The target was an MmcQ family protein from Bacillota: MFYNEIFDKNIFNSKLAIAYGFSKVGDYYILQSDIDVENFNVIVKIGKYSFEVNVIELPFNEEYILFNVSDSKGKFVSKIRRNVNELIEDIVKNCFTSLDYRKILLDYVKEKYGTIPEEPWEDNNHATIKTTNTKKWYGIFMSIPYKTLGLDKSGKIDVLNVKLNQELIENLIDKKHFFPAYHMNKKYWISIVLDSDVDLNLVKSLIDKSFKLVEKVKD

The starting binder was a nanobody, numbered here sequentially along its chain: QWQLVESGGGLVQAGGSLRLSCTASGFTFSPGYSGWYRQTAGNEREWVALIIGGGITDYADSVKGRFTISRDNAKNTVYLQMNSLKPEDTAVYYCTAKRHGVGQPAEEYWGQGTPVTVSS

In silico complex, binder last:
């Protein structure tokens, strides 16, 4: 089973992985780990943008195929999945560096514009940035499901909405990092996916354009 | 107190065969990672072969089809069968093993190495 979405928010650190217990083998890193389930073991294989997990049943060393079946049900399969998830979380914590582009970009606007982010919803999901002069939003940070963007991926990703000229929005839309705005007027707003592959300098320049656009308009 | 002891190295003519053995004491190889690495003077250790739980094996491209790794769990021993040996296979061969469990430090074991010389 593959967990490649880990790379969307995390950078693999090979030195930390070796210290954790991974072995470098050609172009990939491999770990075999015990889990708290009798007669089961887990193999983790990390390559370039690949995170693969195989569950092995002892003593015959056969792959536990029910783990790979997404609609398989039962208390035992669920127990295996919980233990595998605990292992994956431990590996991510110790072998990866978390990317917090929201924090980096919030620090950028604080330093450049003196902006203090607001969290108007008590869900810890949203952060808004406003101009000091006009008190209008020039960006909204949120975490949304990939499926909300029309992507066939499980989980959530950080997104930043900014205000731009309509022509620029139309030229930027690529359905990869730049999407029609989520929950805002698609004519004047764009959604930016903040994964590990996004051009952070471009994002900063778009934030600056949004600030300038919003700052000019006084009510 | 753990130990890995390699044996089976030596001098062999090109085209010949050797079988390396690595016996563990103080810990158990299965189901953990076991591997062979080799090193020539002035170079970093290079990966040769692995065997891991489930009987999964893999090989460096330079030895694939010529070398076979195996494990005898009853003897707590890992083997490297080296066939069709070439002068470029000349190196010191090291056995290694690793064990891991969530919330515990990884355990890594290395042998002292066994020299292999392949004459042309």
């Amino acid at each position: 089973m593959f967990y490649n979405e880990i790379f969307d928010k995390n950078i693999f650190n090979s030195k930390l992985a070796i210290a954790y217990g991974f072995s470098k083998v050609g172009d990939y890193y491999i770990l075999q780990s015990d889990i708290d389930v009798e007669n089961f073991n887990v193999i983790v294989k990390i390559g370039k943008y690949s995170f693969e997990v195989n569950v092995i049943e002892l003593p015959f060393n056969e792959e536990y195929i029910l783990f790979n079946v997404s609609d398989s049900k039962g208390k035992f399969v669920s127990k295996i999945r919980r233990n595998v998830n605990e292992l994956i979380e431990d590996i991510v914590k110790n072998c990866f560096t978390s990317l917090d582009y929201r924090k980096i970009l919030l620090d950028y606007v604080k330093e450049k514009y003196g902006t203090i982010p607001e969290e108007p919803w008590e869900d810890n999901n949203h952060a808004t940035i406003k101009t000091t002069n006009t008190k209008k939003w020039y960006g909204i940070f949120m975490s949304i499901p990939y499926k909300t963007l029309g992507l066939d991926k499980s989980g959530k990703i950080d997104v930043l909405n900014v205000k731009l000229n309509q022509e620029l929005i139309e030229n930027l839309i690529d359905k990869k990092h730049f999407f029609p705005a989520y929950h805002m007027n698609k004519k004047y707003w764009i959604s930016i996916v903040l994964d590990s592959d996004v051009d952070l300098n471009l994002v900063k320049s778009l934030i600056d354009k949004s600030f300038k656009l919003v700052e000019k308009v006084k009510d | 107190q753990w130990q890995l002891v390699e044996s089976g190295g030596g001098l062999v003519q090109a085209g010949g065969s050797l079988r390396l053995s690595c016996t563990a004491s103080g810990f158990t190889f299965s189901p953990g990672y076991s591997g062979w690495y080799r090193q020539t003077a002035g170079n970093e250790r290079e990966w040769v072969a692995l065997i891991i739980g489930g009987g999964i094996t893999d090989y460096a491209d330079s030895v694939k089809g010529r070398f076979t790794i195996s494990r005898d769990n009853a003897k707590n021993t890992v083997y490297l069968q080296m066939n069709s040996l070439k002068p470029e296979d000349t190196a010191v061969y090291y056995c290694t093993a690793k064990r891991h469990g969530v919330g515990q430090p990884a355990e890594e074991y290395w042998g002292q190495g066994t020299p292999v010389t392949v004459s042309s």

All structures and changes in binding described here were predicted by computation, and none was measured.

## Step 1: P31Q

As far as binding the target went, P31Q was predicted to be neutral. In the binder's CDR1, P31 had rested against target N41 and L58 and made a backbone hydrogen bond to target Q32. Glutamine kept the L58 contact, while its backbone bonded to N41 instead. One arrangement apparently served about as well as the other, and the starting design remained the running best.

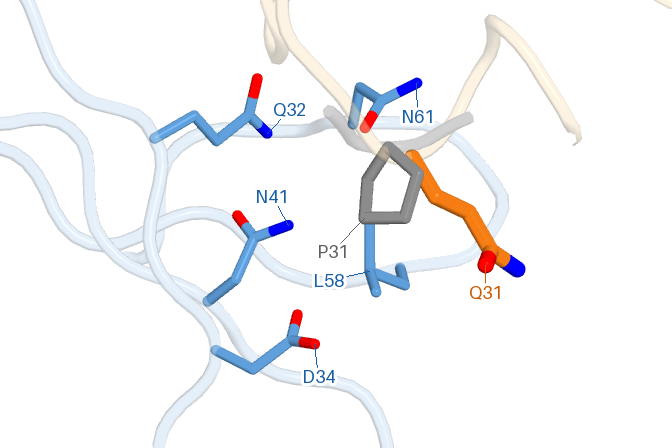
P31Q, with the old side chain in gray, the new one in orange, and target residues including Q32, N41 and L58 in blue. Here and below, any dashes link polar atoms that lie close in one sampled model; the description keeps to bonds found in a majority of the models.

## Step 2: G53S

The G53S form of the binder was predicted to grip the target about as tightly as the running best. Serine preserved this CDR2 position's backbone hydrogen bond to target Q32 and added a side-chain bond to the same residue. However, binder P31 lost contact with target N41, and binder I52 with target Q32. These losses may have offset the new bond, and the mutation was not kept.

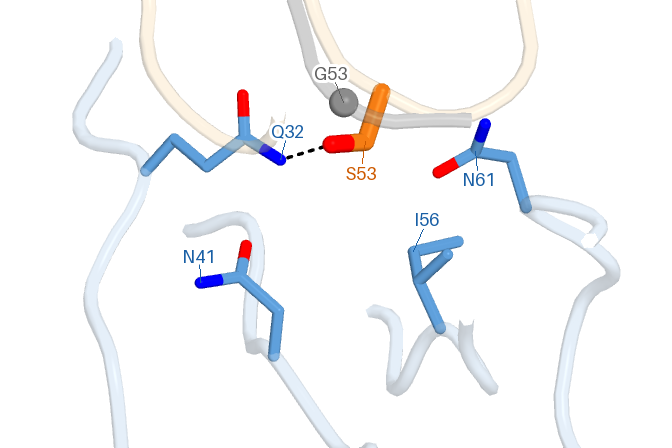
G53S beside target Q32, N41, I56 and N61.

## Step 3: G53W

Per the model, G53W probably impaired recognition of the target severely. Glycine had brought the binder's backbone close enough to hydrogen-bond with target Q32, but the tryptophan variant could not be placed reliably on the target. A bulky ring may not fit where the backbone approaches so closely, although there were no dependable contacts to confirm this. Glycine stayed.

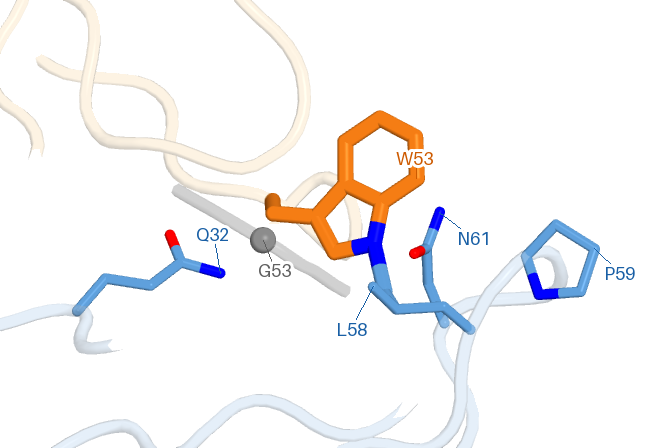
G53W with target Q32, L58, P59 and N61.

## Step 4: P31S

For target binding, P31S was computed to be neutral. Serine held the backbone hydrogen bond to target Q32 but gave up proline's packing against target N41 and L58. Elsewhere, binder framework residue W47 met target G26, and binder I52 parted from target Q32. Together with P31Q, this suggested that the proline ring was dispensable in the starting design, which remained the running best.

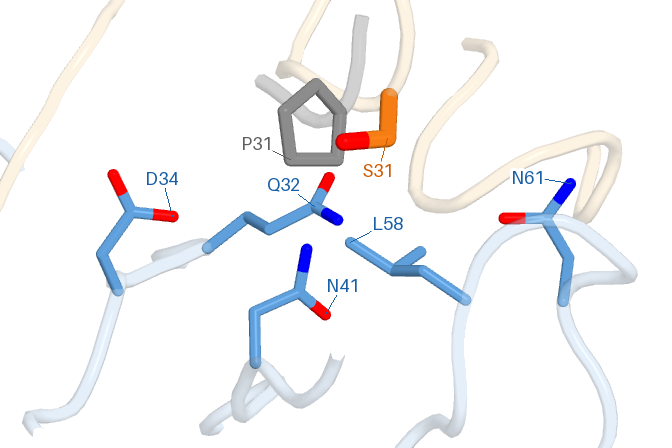
P31S near target Q32, N41 and L58.

## Step 5: G32S

With G32S, the binder was expected to grip the target more tightly. In CDR1, glycine had only grazed target Q32, whereas serine packed against it and hydrogen-bonded to its backbone. A small hydroxyl side chain suits an exposed backbone group at close range.

The binder also shifted: its I56 reached target I30, its Y33 left that residue, and its P31 stopped packing against target N41 and L58. The gain could therefore have come from the new bond, the new seating or both. The G32S design became the running best.

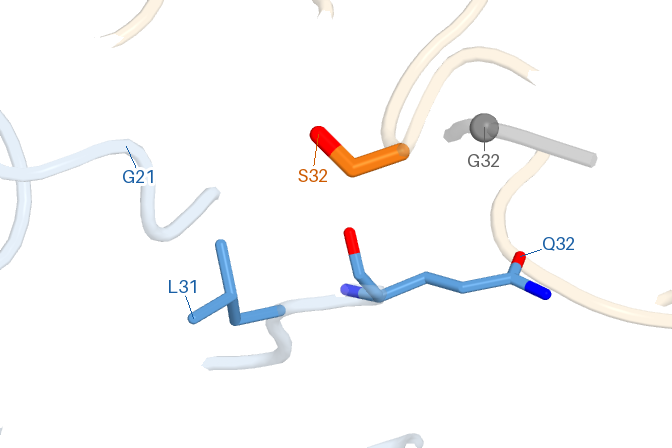
G32S alongside target G21, L31 and Q32.

## Step 6: G54L

According to the model, G54L probably enhanced recognition of the target. This CDR2 glycine had made only glancing contact with target N61. Leucine reached target I43, N54 and I56, all on strands, and a hydrogen bond from binder K98 to target S23, seen in the starting design, reappeared. The two isoleucines offer a nonpolar surface, and covering it with leucine plausibly explained the improvement. G54L joined G32S in the running best.

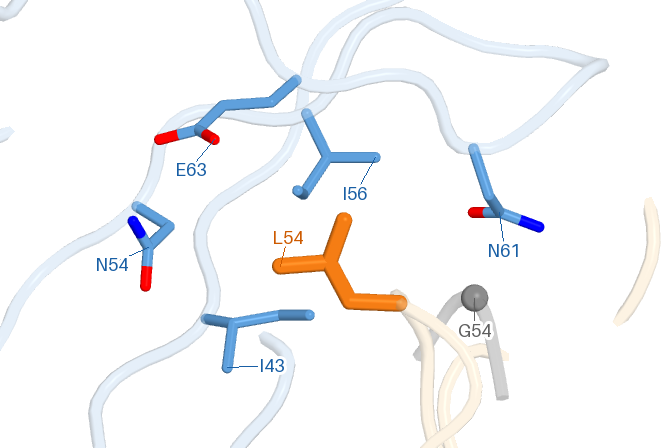
G54L with target I43, N54, I56 and N61.

## Step 7: Y33S

In terms of predicted binding, Y33S was beneficial. The CDR1 tyrosine had leaned on target S23, while serine found no lasting partner, so its own contacts did not explain the result. Nearby, binder S30 gained packing against target P59 and a backbone hydrogen bond to target N61, and the backbone of binder P31 bonded to target N41. Binder L50 lost contact with target V25. Removing the large ring may have let CDR1 settle more favorably, and Y33S was carried forward with G32S and G54L.

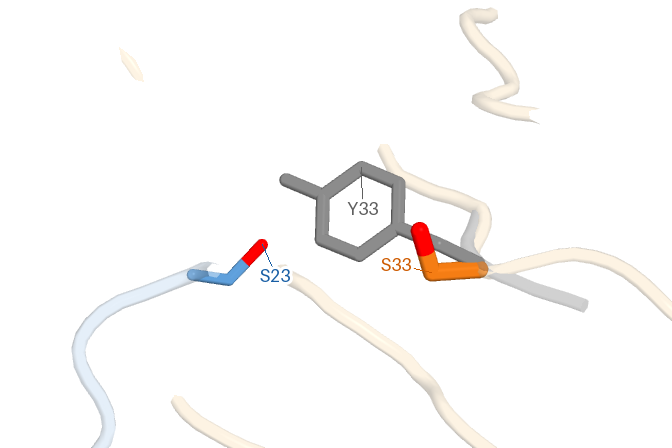
Y33S next to target S23.

## Step 8: I52L

The I52L variant was modelled as holding the target about as tightly as the running best. At this CDR2 position, leucine lay against target I30 just as isoleucine had, as might be expected of similarly sized nonpolar side chains. Binder S30 picked up hydrogen bonds to target Q32 and the backbone of target P59, but these brought no clear advantage. The mutation was set aside.

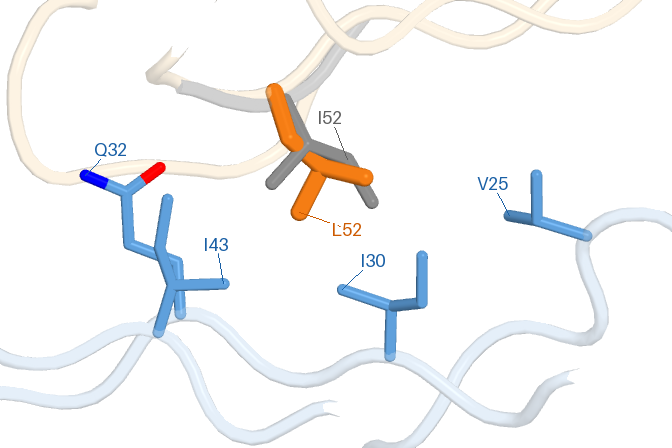
I52L among target V25, I30, Q32 and I43.

## Step 9: I52F

By the model's estimate, I52F probably left recognition of the target intact. Phenylalanine kept the contact with target I30 and extended to target V25, and the backbone of binder S30 bonded to target Q32. Meanwhile, binder I56 lost its contact with target I30. The larger ring seemed to redistribute packing across this nonpolar patch without improving it, so the running best retained isoleucine.

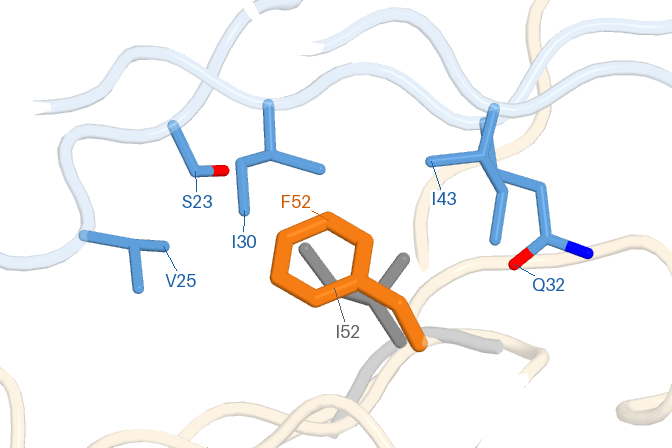
I52F with target S23, V25, I30 and I43.

## Step 10: G53R

Where binding was concerned, G53R was predicted to be highly detrimental. The running best had a backbone hydrogen bond from this position to target Q32, but no trustworthy bound arrangement emerged with arginine. Since tryptophan had fared similarly and serine had been tolerated, size was a likelier cause than charge. The mutation was discarded.

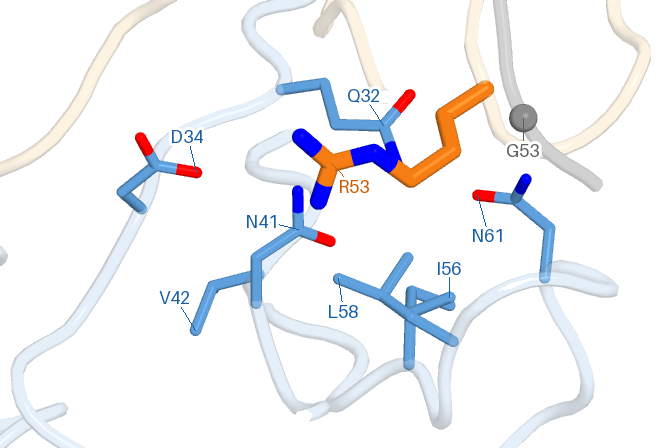
G53R laid onto the earlier design's pose, with target Q32, D34, N41 and N61 among the residues drawn.

## Step 11: V102N

The V102N form was predicted to grip the target less tightly. In CDR3, valine had packed against L87 and D90 on a target helix, and asparagine kept only L87. Hydrogen bonds from binder H100 to target Y20 and from the backbone of binder G103 to target D90 also disappeared.

Binder K98 gained contact with target G21, and the backbone of H100 bonded to target S33, evidently without making up the difference. A polar amide probably suited the leucine surface less well and unsettled the loop. Valine was retained.

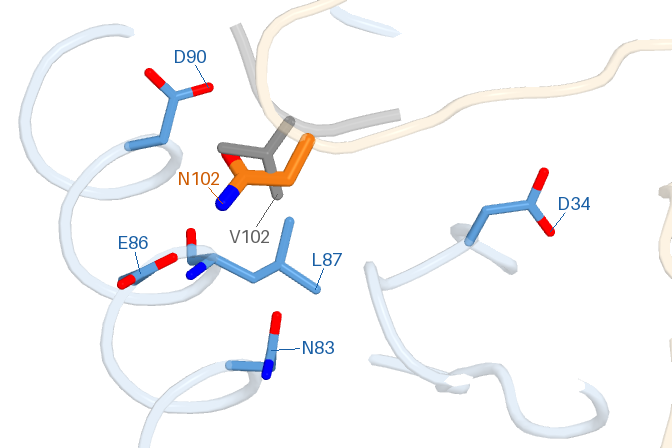
V102N facing target E86, L87 and D90.

## Step 12: K98P

Per the model, K98P probably did great harm to recognition of the target. This CDR3 lysine had hydrogen-bonded to target S23 and the backbone of target G21. With proline, the binder's position on the target was uncertain. Proline cannot donate those bonds and also restricts the backbone, so either lost bonding or a distorted loop could have been responsible. The running best was unchanged.

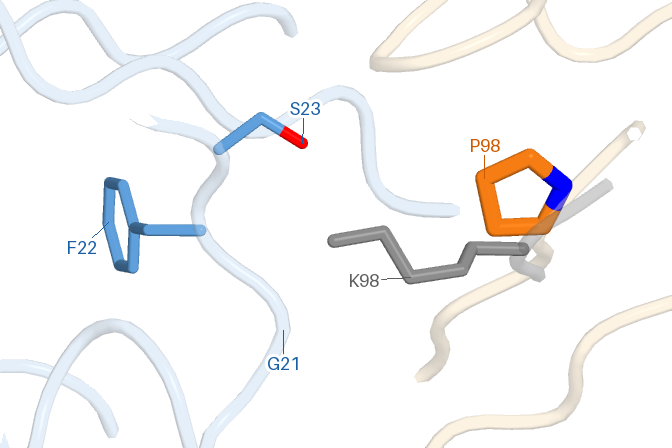
K98P beside target G21, F22 and S23.

## Step 13: H100Y

For binding to the target, H100Y was computed to be strongly detrimental. The CDR3 histidine had nestled against target Y20, L31 and S33, hydrogen-bonding to Y20 and S33. Tyrosine kept the L31 contact and a backbone-to-backbone bond with target D34, but exchanged Y20 and S33 for packing against target G21 and a bond to its backbone.

Although binder L54 gained contact with target N61, CDR1 lost the links to target P59, N61 and N41 that had arrived with Y33S. Histidine's compact ring, able to donate and accept hydrogen bonds, seemed to fit this site in a way the longer tyrosine could not. H100 stayed.

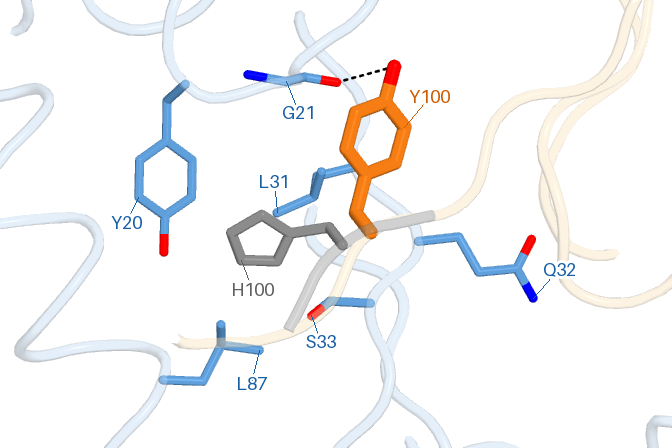
H100Y with target Y20, G21, L31 and S33.

## Step 14: S30R

Carrying S30R, the binder was expected to hold the target less tightly. In CDR1, serine had touched target P59 and made a backbone hydrogen bond to target N61, whereas arginine lay against target L58. Binder P31 lost its hold on target N41 and L58, and binder K98 lost its bond to target G21, although binder S32 regained its bond to the backbone of target Q32. The long side chain may have displaced its neighbor from L58. The mutation was not adopted.

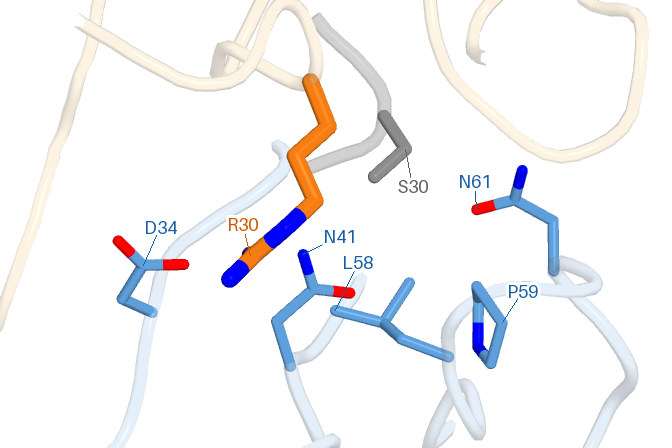
S30R near target N41, L58, P59 and N61.

## Step 15: G53V

The model indicated that G53V probably weakened recognition of the target greatly. Valine packed against target Q32 and I43, but glycine's backbone hydrogen bond to Q32 was gone. Binder S32 regained its packing and bond with target Q32, while binder S30 and P31 lost their links to target P59, N61 and N41. Even a modest branched side chain appeared to crowd this position, consistent with the tryptophan and arginine results. Glycine was kept.

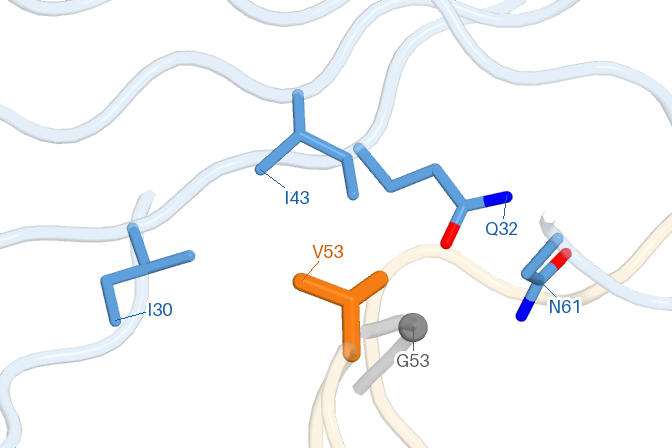
G53V with target I30, Q32, I43 and N61.

## Step 16: V102W

As far as predicted binding went, V102W was severely detrimental. Where valine had sat against target L87 and D90, tryptophan only skimmed these residues, target E86 and the target stretch from S33 to D36. Binder K98, H100 and G103 lost hydrogen bonds to target S23, Y20 and D90, respectively, while binder S30 gained one to the backbone of target P59. The ring was probably too large to settle against the helix without disturbing CDR3, and the mutation was dropped.

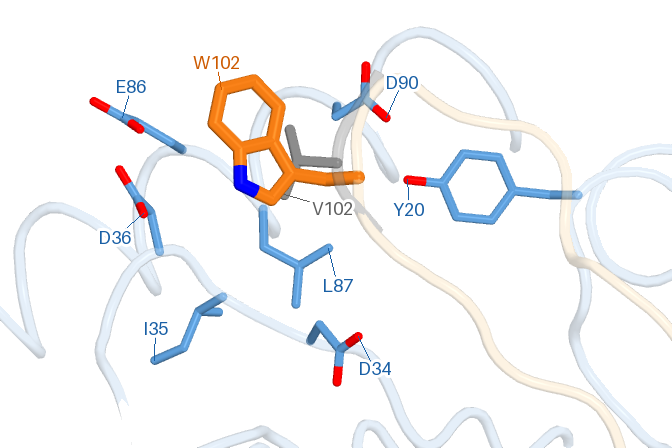
V102W with target Y20, D34, E86, L87 and D90.

## What this target wants from a binder

The best design overall combined G32S, Y33S and G54L, and was predicted to bind far better than the start, with a confidently modelled interface.

Its sequence was: QWQLVESGGGLVQAGGSLRLSCTASGFTFSPSSSGWYRQTAGNEREWVALIIGLGITDYADSVKGRFTISRDNAKNTVYLQMNSLKPEDTAVYYCTAKRHGVGQPAEEYWGQGTPVTVSS

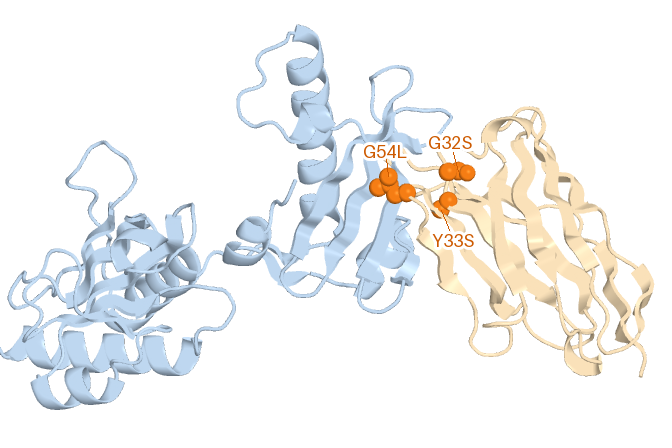
The whole final complex, with the target in pale blue, the binder in pale orange and the side chains that differ from the start as orange spheres.

In CDR3, the predictions favored keeping the original chemistry: lysine at 98 to donate hydrogen bonds to target G21 and S23, histidine at 100 to bond with target Y20 and S33, and a compact nonpolar valine at 102 against target L87 and D90. Binder R99 also formed a salt bridge with target D34, though its importance was not tested.

In CDR2, they favored leucine at 54 to cover target I43 and I56, beside a very small residue at 53 whose backbone could reach target Q32. Position 52 was more forgiving, accepting isoleucine, leucine or phenylalanine against target I30. In CDR1, they favored serines at 30, 32 and 33, although the steady contacts in the final complex came from binder S30 and P31, hinting that the other two helped by seating the loop.

The predictions argued against branched or large residues at binder position 53, arginine at 30, proline at 98, tyrosine at 100, and asparagine or tryptophan at 102. Overall, they favored covering the target's available nonpolar surface while leaving room for the close hydrogen bonds made by the binder's loops.